# Designing a minibinder for a DUF3572 protein

The target is a DUF3572 domain-containing protein from Hyphomicrobiales.

Target sequence: MKDITRPTSRTAGATKSTPDAETLAVSALSFIASDPVLMPRFLAMSGIEASDIRRAAAEPGFLAGVLNFLLAHEPSLMAFCEATGSDPAQVGRAAQMLPGGDGSFDRST

Starting binder sequence: SSRERAERLKREFLELIREIKEVLKEFDPDDKKVVEAIESVLDIITALIMRMTDEDGEKAIRNITKSLKNLLKRFKKLAKKQ

Backbone model:
Amino acid sequence: MKDITRPTSRTAGATKSTPDAETLAVSALSFIASDPVLMPRFLAMSGIEASDIRRAAAEPGFLAGVLNFLLAHEPSLMAFCEATGSDPAQVGRAAQMLPGGDGSFDRST
Amino acid sequence: SSRERAERLKREFLELIREIKEVLKEFDPDDKKVVEAIESVLDIITALIMRMTDEDGEKAIRNITKSLKNLLKRFKKLAKKQ
């Protein structure tokens, strides 16, 4: 029995998205920093003290955490998407593509 | 021209960072944690912006600069209230 329904491109999904995901996450970080309510809330929910932000930013999950913060609060997510011309699906995908987003490490690096 | 646009955007961004940091100097010492947090985030964003060298980076730099202009406006209002 020959089965031709096997997908031949199922492993091609992790080749280019990281730079776009990083730039989106940096935009999200600047959006959060520009809001006097969001910035302290981000630090509180992430467990990051003000004095530890630089150390936290060096950890592999930091940028994914920035996007996940927006994803967890729909009004903030929608405001960010409106301000940047992006959409929630794009933010969700970016968070999963970044290191530590969902534990997926299928990048060939 | 793409390189020229990116360099121009980065220069505008760095000038904005400098202006924000000057406004932060006007904040009350009792707001020290807020100032420290903002300065740390600005340094992180700057380091990431300086790595951007393509058209995707150009759009991101424009969005980031817009957000930081809003930050500057808000901080100028807060500084005047002191």
């Amino acid at each position: 029995m020959k089965d031709i329904t096997r997908p031949t491109s199922r492993t091609a999904g992790a080749t280019k998205s990281t730079p776009d995901a990083e730039t989106l996450a940096v935009s999200a970080l600047s959006f959060i920093a520009s809001d006097p309510v969001l910035m302290p809330r981000f630090l509180a929910m992430s467990g990051i003290e003000a004095s530890d932000i630089r150390r936290a930013a060096a950890e592999p999950g930091f940028l994914a955490g920035v996007l996940n913060f927006l994803l967890a609060h729909e009004p903030s997510l929608m405001a960010f998407c409106e301000a940047t011309g992006s959409d929630p699906a794009q933010v969700g995908r970016a968070a999963q593509m970044l290191p530590g987003g969902d534990g997926s490490f299928d990048r060939s690096t | 021209s793409s390189r020229e646009r990116a360099e121009r955007l980065k220069r505008e961004f760095l000038e904005l960072i400098r202006e924000i940091k000057e406004v932060l100097k006007e904040f009350d010492p009792d707001d020290k944690k807020v100032v420290e947090a903002i300065e740390s985030v600005l340094d992180i964003i700057t380091a990431l912006i300086m790595r951007m060298t393509d058209e995707d980076g150009e759009k991101a730099i424009r969005n980031i600069t817009k957000s930081l202009k809003n930050l500057l406006k808000r901080f100028k209002k807060l500084a005047k209230k002191q």

None of these binders has been made or assayed; all structures and outcomes are computed predictions.

## Round 1

What does p.Asp56Ala/p.Ser67Asn, in the binder's third helix, do?

Prediction: Predicted affinity increases greatly, and this becomes the parent sequence. Ala56 removes a negative charge near target Asp20, probably easing repulsion. Where Ser67 only rested against target Ser30, Asn67 hydrogen-bonds to it and also reaches target Phe31. Either edit could drive the gain.

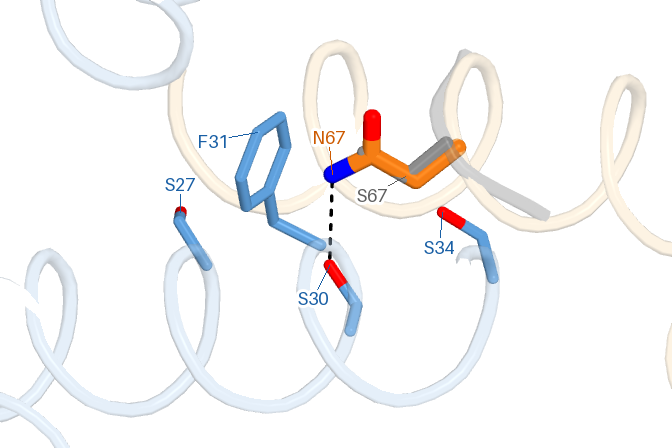
Binder edit p.Ser67Asn, with the old side chain gray, the new one orange, and target residues including Ser30 and Phe31 blue. The close-ups each come from a single predicted structure, whose polar contacts are dashed; the text goes by what most predictions agree on, which may be fewer bonds.

## Round 2

How does p.Val41Phe/p.Ile64Leu, spanning helices 2 and 3, fare?

Prediction: It scores far below the parent sequence. Phe41 keeps valine's target partners Leu29, Met39 and Ile53 and adds Ala33, Phe42 and Leu43. However, Leu64 loses target Val26 and Ser27, and binder Asn67 loses its contacts. The bulky ring or the reshaped side chain at 64 may displace helix 3.

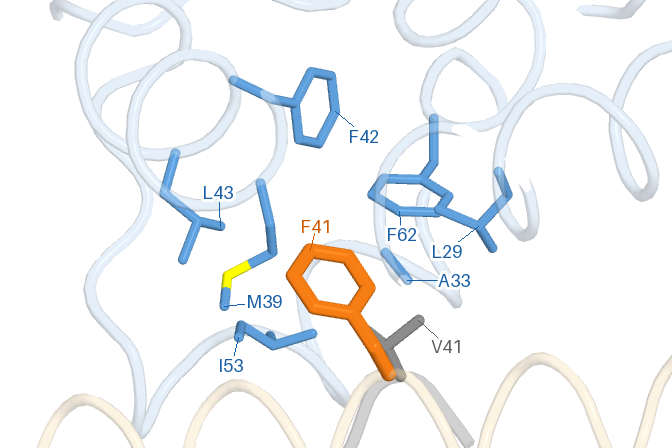
Binder edit p.Val41Phe among target Leu29, Met39, Phe42 and Ile53.

## Round 3

What follows from p.Glu36Asp/p.Ala37Met in helix 2?

Prediction: Predicted affinity is lower. The shorter Asp36 no longer reaches target Ala50 and Ser51. Met37 adds target Met39 and Leu43 to its Ala50 contact, but binder Val41 loses Met39, suggesting that methionine crowds its neighbor.

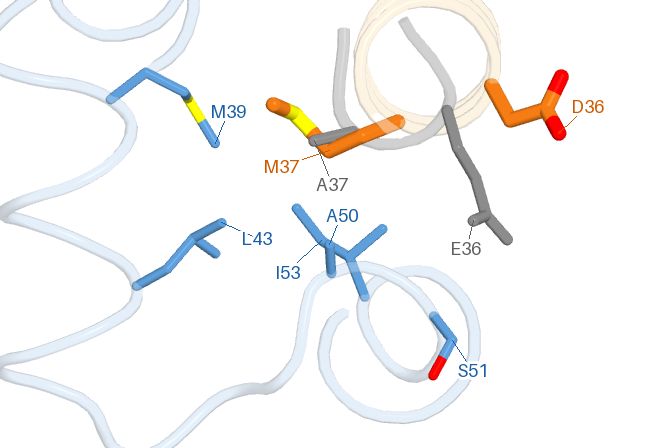
Binder edits p.Glu36Asp/p.Ala37Met beside target Met39, Leu43, Ala50 and Ser51.

## Round 4

What happens with p.Met52Arg/p.Ile64Val?

Prediction: This pair comes out ahead in the prediction and becomes the parent sequence. In the binder's loop, Met52 lay against target Thr23 and Val26; Arg52 keeps Thr23 and forms salt bridges with target Asp20 and Glu22. The smaller Val64 retains target Val26 and Ser30 but releases Ser27, while binder Leu48 gains target Leu63. Charge pairing, an easier fit or both may contribute.

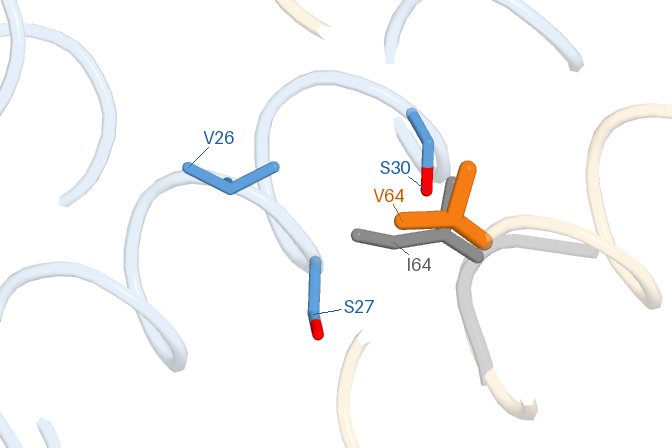
Binder edit p.Ile64Val facing target Val26, Ser27 and Ser30.

## Round 5

Where does p.Leu48Met/p.Val64Gln leave the design?

Prediction: Predicted affinity decreases. Met48 meets target Val26 and Leu63 as leucine did. Gln64 gains hydrogen bonds to target Ser27 and Ser30, but these may not repay the cost of stripping water from its amide. Binder Glu36 also loses its contacts.

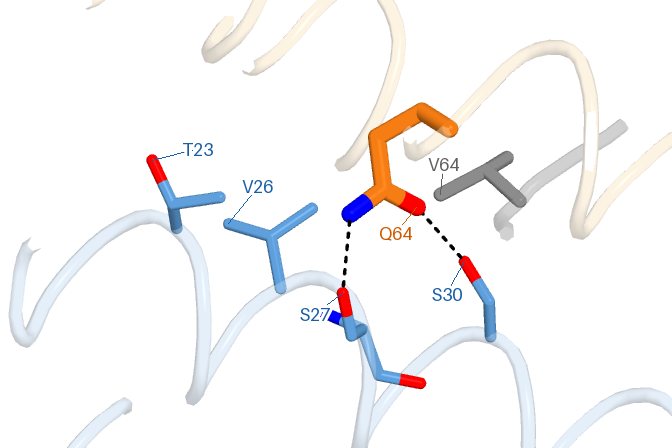
Binder edit p.Val64Gln near target Val26, Ser27 and Ser30.

## Round 6

How does p.Ile45Met/p.Lys59Trp compare?

Prediction: It scores about level with the parent sequence, which stays. Met45 covers the same target Val26, Leu29 and Ser30. Trp59 trades lysine's hydrogen bond to the target Thr84 backbone for wider packing that includes target Leu24 and Ser27, perhaps an even exchange.

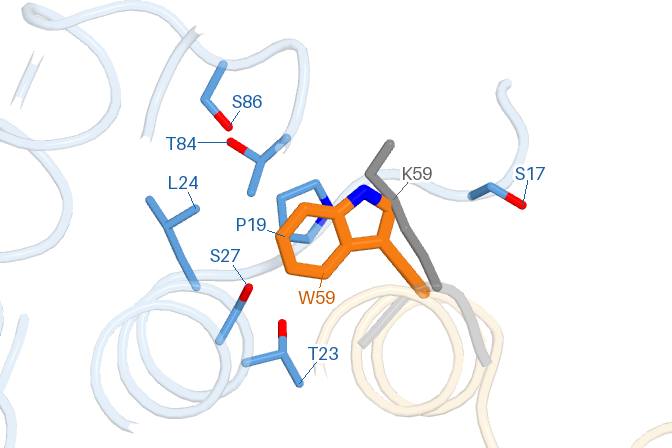
Binder edit p.Lys59Trp with target Pro19, Leu24, Ser27 and Thr84.

## Round 7

What is the effect of p.Val41Thr/p.Arg74Tyr?

Prediction: Predicted affinity is essentially unchanged, and neither edit is kept. Thr41 holds target Leu29 and exchanges Met39 and Ile53 for Ala33; its valine-like shape may make the hydroxyl tolerable. Tyr74 stays against target Pro36 without arginine's hydrogen bond to the target Ser34 backbone.

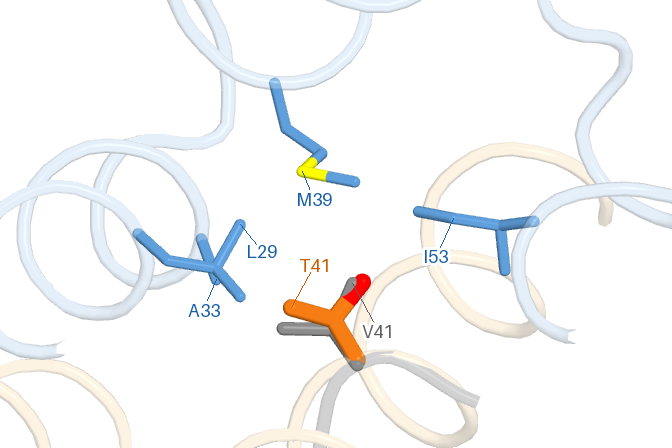
Binder edit p.Val41Thr amid target Leu29, Ala33, Met39 and Ile53.

## Round 8

And if that threonine comes in p.Ala37Gly/p.Val41Thr?

Prediction: The design scores below the parent sequence. Gly37 only grazes target Ala50, where alanine sat, and Thr41 retains just target Leu29. Since threonine was tolerated in round 7, helix-loosening glycine is the likelier cause, though it is not tested alone.

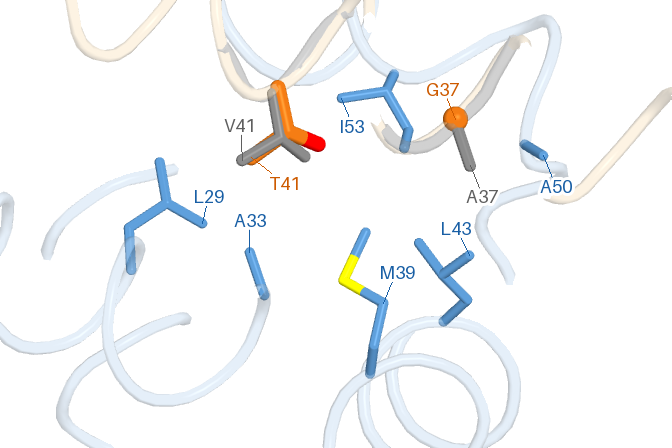
Binder edits p.Ala37Gly/p.Val41Thr near target Leu29, Met39, Ala50 and Ile53.

## Round 9

What comes of p.Arg52Phe/p.Lys80Ala?

Prediction: The result is roughly a tie, so the parent sequence stands. Phe52 replaces arginine's salt bridges with packing against target Glu22, Thr23 and Val26, which may compensate. Binder position 80 has no lasting target contact in either form.

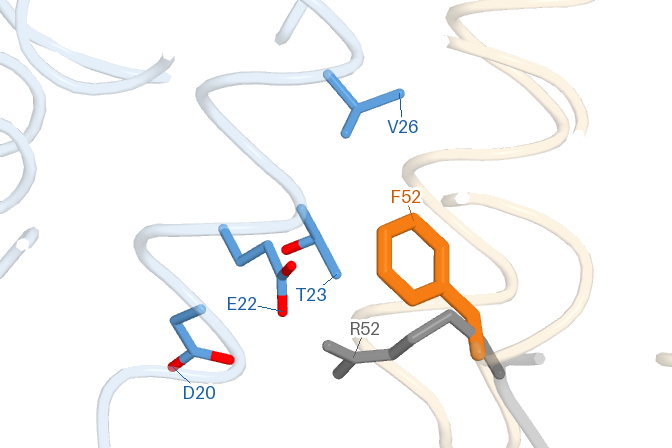
Binder edit p.Arg52Phe beside target Asp20, Glu22, Thr23 and Val26.

## Round 10

How does the binder respond to p.Glu39Ala/p.Val64Phe?

Prediction: Predicted affinity decreases sharply. Binder position 39 merely brushes target Arg54 before and after. Phe64 keeps target Ser30 but loses Val26, and binder Glu36 and Ser40 shed contacts, suggesting that the ring is too large and shifts the binder.

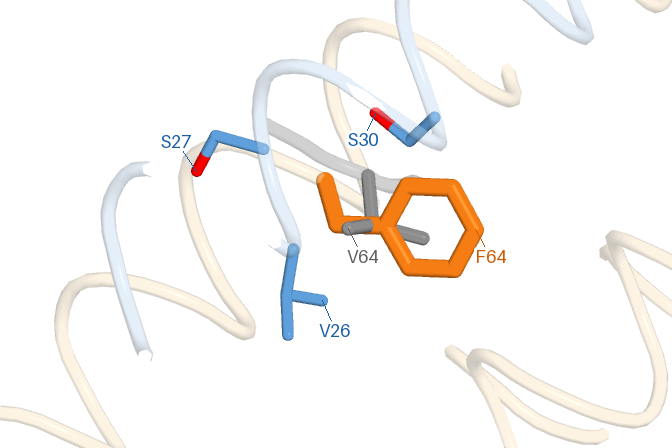
Binder edit p.Val64Phe opposite target Val26, Ser27 and Ser30.

## Round 11

What about p.Ser40Trp/p.Arg51Asn?

Prediction: It comes out far behind in the prediction. Trp40 adds target Ala57 to serine's partners Ile53 and Arg54, but binder Glu36 and Val41 lose contacts, possibly through crowding. In the loop, neutral Asn51 forfeits the salt bridge to target Glu22.

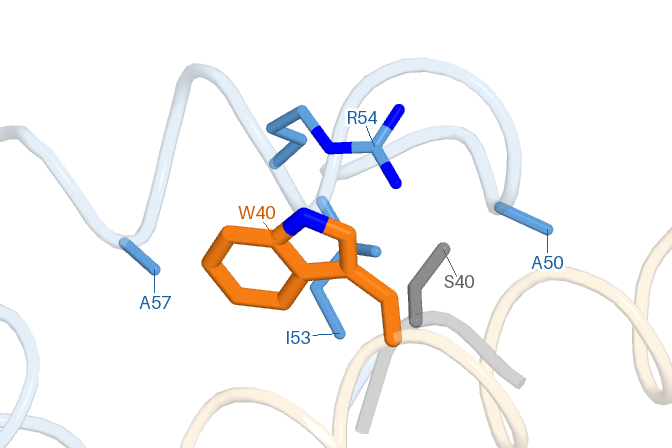
Binder edit p.Ser40Trp with target Ile53, Arg54 and Ala57.

## Round 12

What does p.Arg52Glu/p.Ala60Ser bring?

Prediction: Predicted affinity is lower. Glu52 loses the salt bridges to target Asp20 and Glu22, and that acidic patch probably repels it. Ser60 adds a backbone hydrogen bond to alanine's contact with target Thr23, while binder Ile45 and Leu48 lose some packing.

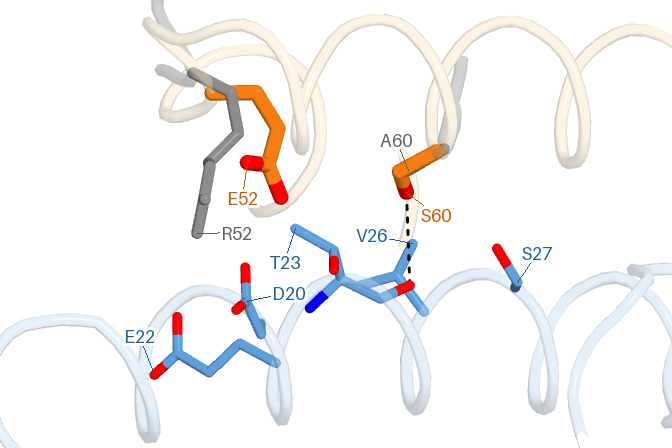
Binder edits p.Arg52Glu/p.Ala60Ser near target Asp20, Glu22 and Thr23.

## Round 13

Where does p.Val41Leu/p.Ala60Glu land?

Prediction: It scores below the parent sequence. Leu41 swaps target Leu29 for Ala33. Glu60 reaches target Val26 but brings negative charge near target Glu22, which loses its salt bridge to binder Arg52. Repulsion plausibly contributes.

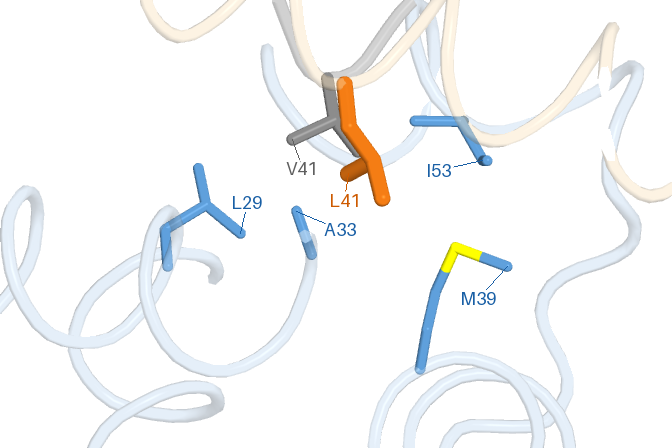
Binder edit p.Val41Leu among target Leu29, Ala33, Met39 and Ile53.

## Round 14

How does p.Ser40Thr/p.Arg52Lys turn out?

Prediction: Predicted affinity is much lower. Thr40 still meets target Ile53 and Arg54, and Lys52 still pairs with target Asp20 and Glu22. Binder Glu36 loses its packing, but that also happened in round 7, so the contacts do not explain this drop.

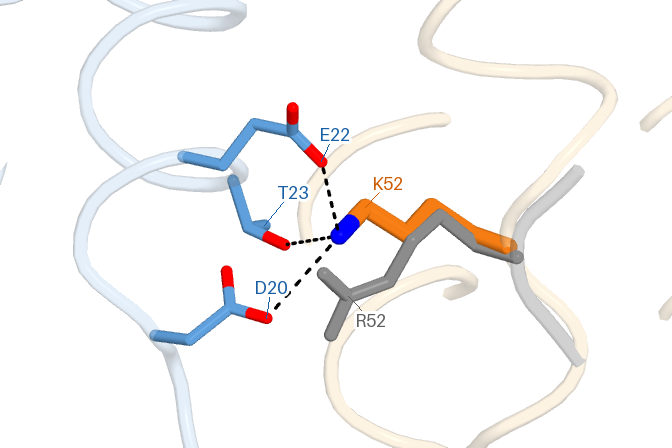
Binder edit p.Arg52Lys beside target Asp20, Glu22 and Thr23, with the old binder overlaid on the new pose.

## Round 15

What results from p.Ile44Trp/p.Lys59Val?

Prediction: The pair falls far behind in the prediction. Trp44, in helix 2, keeps target Ala57 but leaves Ile53 for Leu29, Phe62 and Leu63. Val59 loses target Pro19 and Thr84. Excess bulk at 44, lost reach at 59 or both could be responsible.

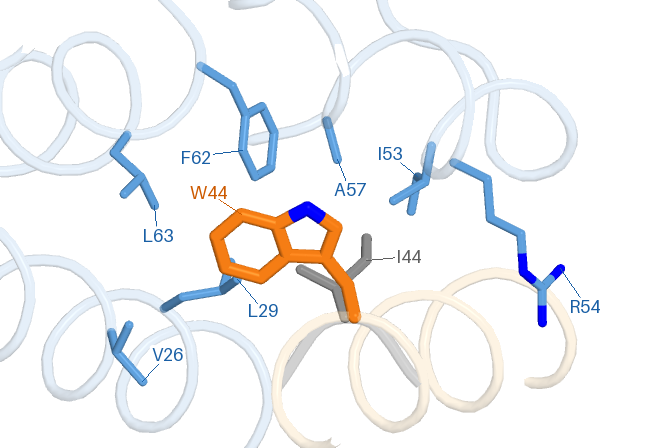
Binder edit p.Ile44Trp amid target Leu29, Ile53, Ala57, Phe62 and Leu63.

## Round 16

How does p.Asp43Gln/p.Asn67His affect the design?

Prediction: Predicted affinity decreases. Gln43 replaces a salt bridge to target Arg54 with a hydrogen bond and packing. His67 still lies against target Ser30 and Phe31 but lacks asparagine's hydrogen bond. Both edits may weaken polar pairing.

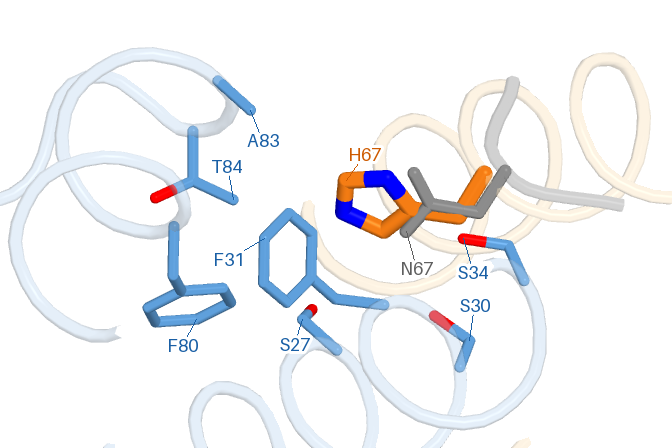
Binder edit p.Asn67His facing target Ser30, Phe31 and Ser34.

## Round 17

What happens in helix 3 with p.Leu71Arg/p.Arg74Tyr?

Prediction: The design scores far below the parent sequence. Arg71 keeps leucine's contact with target Ser34 and takes over the backbone hydrogen bond that Tyr74 gives up, while binder Asn67 loses packing against target Ser30. Tyr74 was tolerated in round 7, so suspicion falls on Arg71 or the combination.

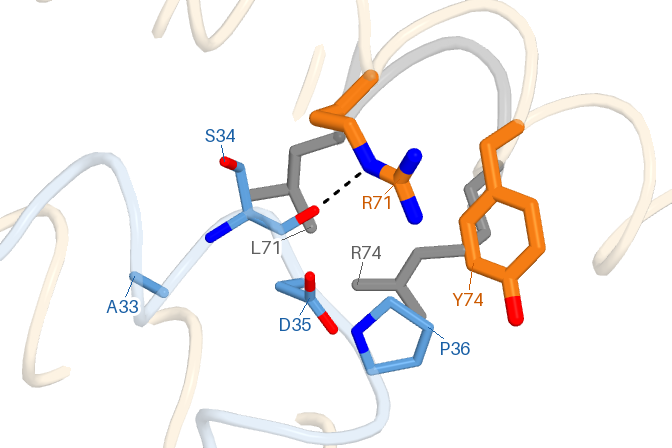
Binder edits p.Leu71Arg/p.Arg74Tyr near target Ser34 and Pro36.

## Round 18

How does p.Glu36Ala/p.Leu48Ile fare?

Prediction: Predicted affinity holds about steady, and the parent sequence is retained. Ala36 gives up target Ala50 and Ser51, suggesting those contacts are dispensable. Ile48 preserves hydrophobic contact with target Val26 and Leu63 and adds Glu22.

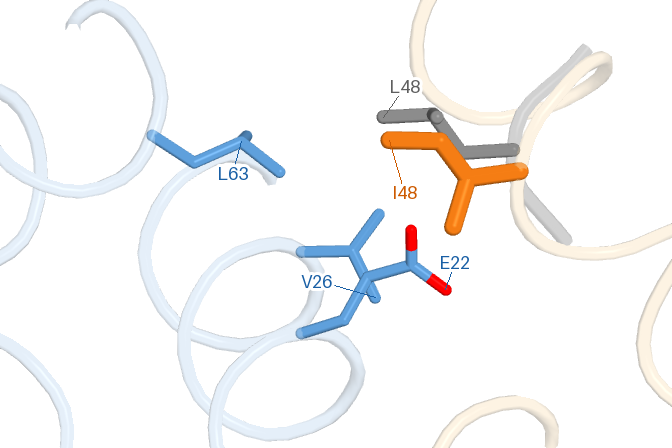
Binder edit p.Leu48Ile with target Glu22, Val26 and Leu63.

## What the target wants

The best design comes from round 4. It carries p.Met52Arg/p.Asp56Ala/p.Ile64Val/p.Ser67Asn, and its predicted affinity is far higher than the starting binder's.

Final binder sequence: SSRERAERLKREFLELIREIKEVLKEFDPDDKKVVEAIESVLDIITALIMRRTDEAGEKAIRNVTKNLKNLLKRFKKLAKKQ

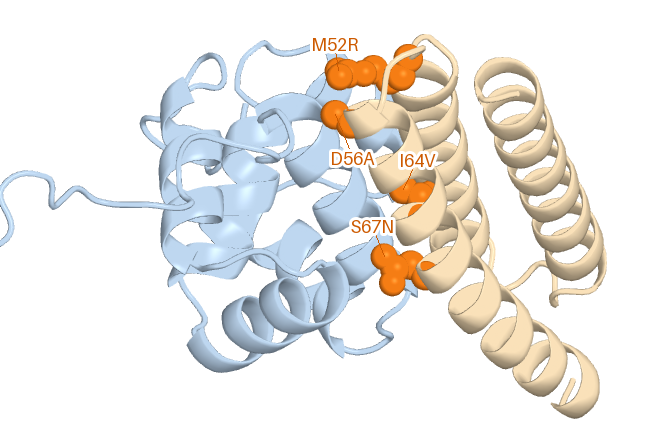
The final complex, with the target pale blue, the binder pale orange and side chains that differ from the start as orange spheres.

Because edits come in pairs, preferences at single positions are inferences. The predictions favor moderately sized hydrophobic side chains at binder positions 41, 44, 45, 48 and 64, covering target Val26, Leu29, Ile53 and Leu63, with small residues at 37, 40 and 60 and leucine at 71.

Around this core, they favor binder Asp43 opposite target Arg54, and binder Asn67 hydrogen-bonding to target Ser30. Near target Asp20 and Glu22, they favor a binder with arginine at 51, arginine or phenylalanine at 52, and a neutral residue at 56.

The predictions argue against acids at binder positions 52, 56 and 60, glycine at 37, and aromatic rings at 40, 41, 44 and 64. Even a ring that touches more of the target may unseat the rest of the interface.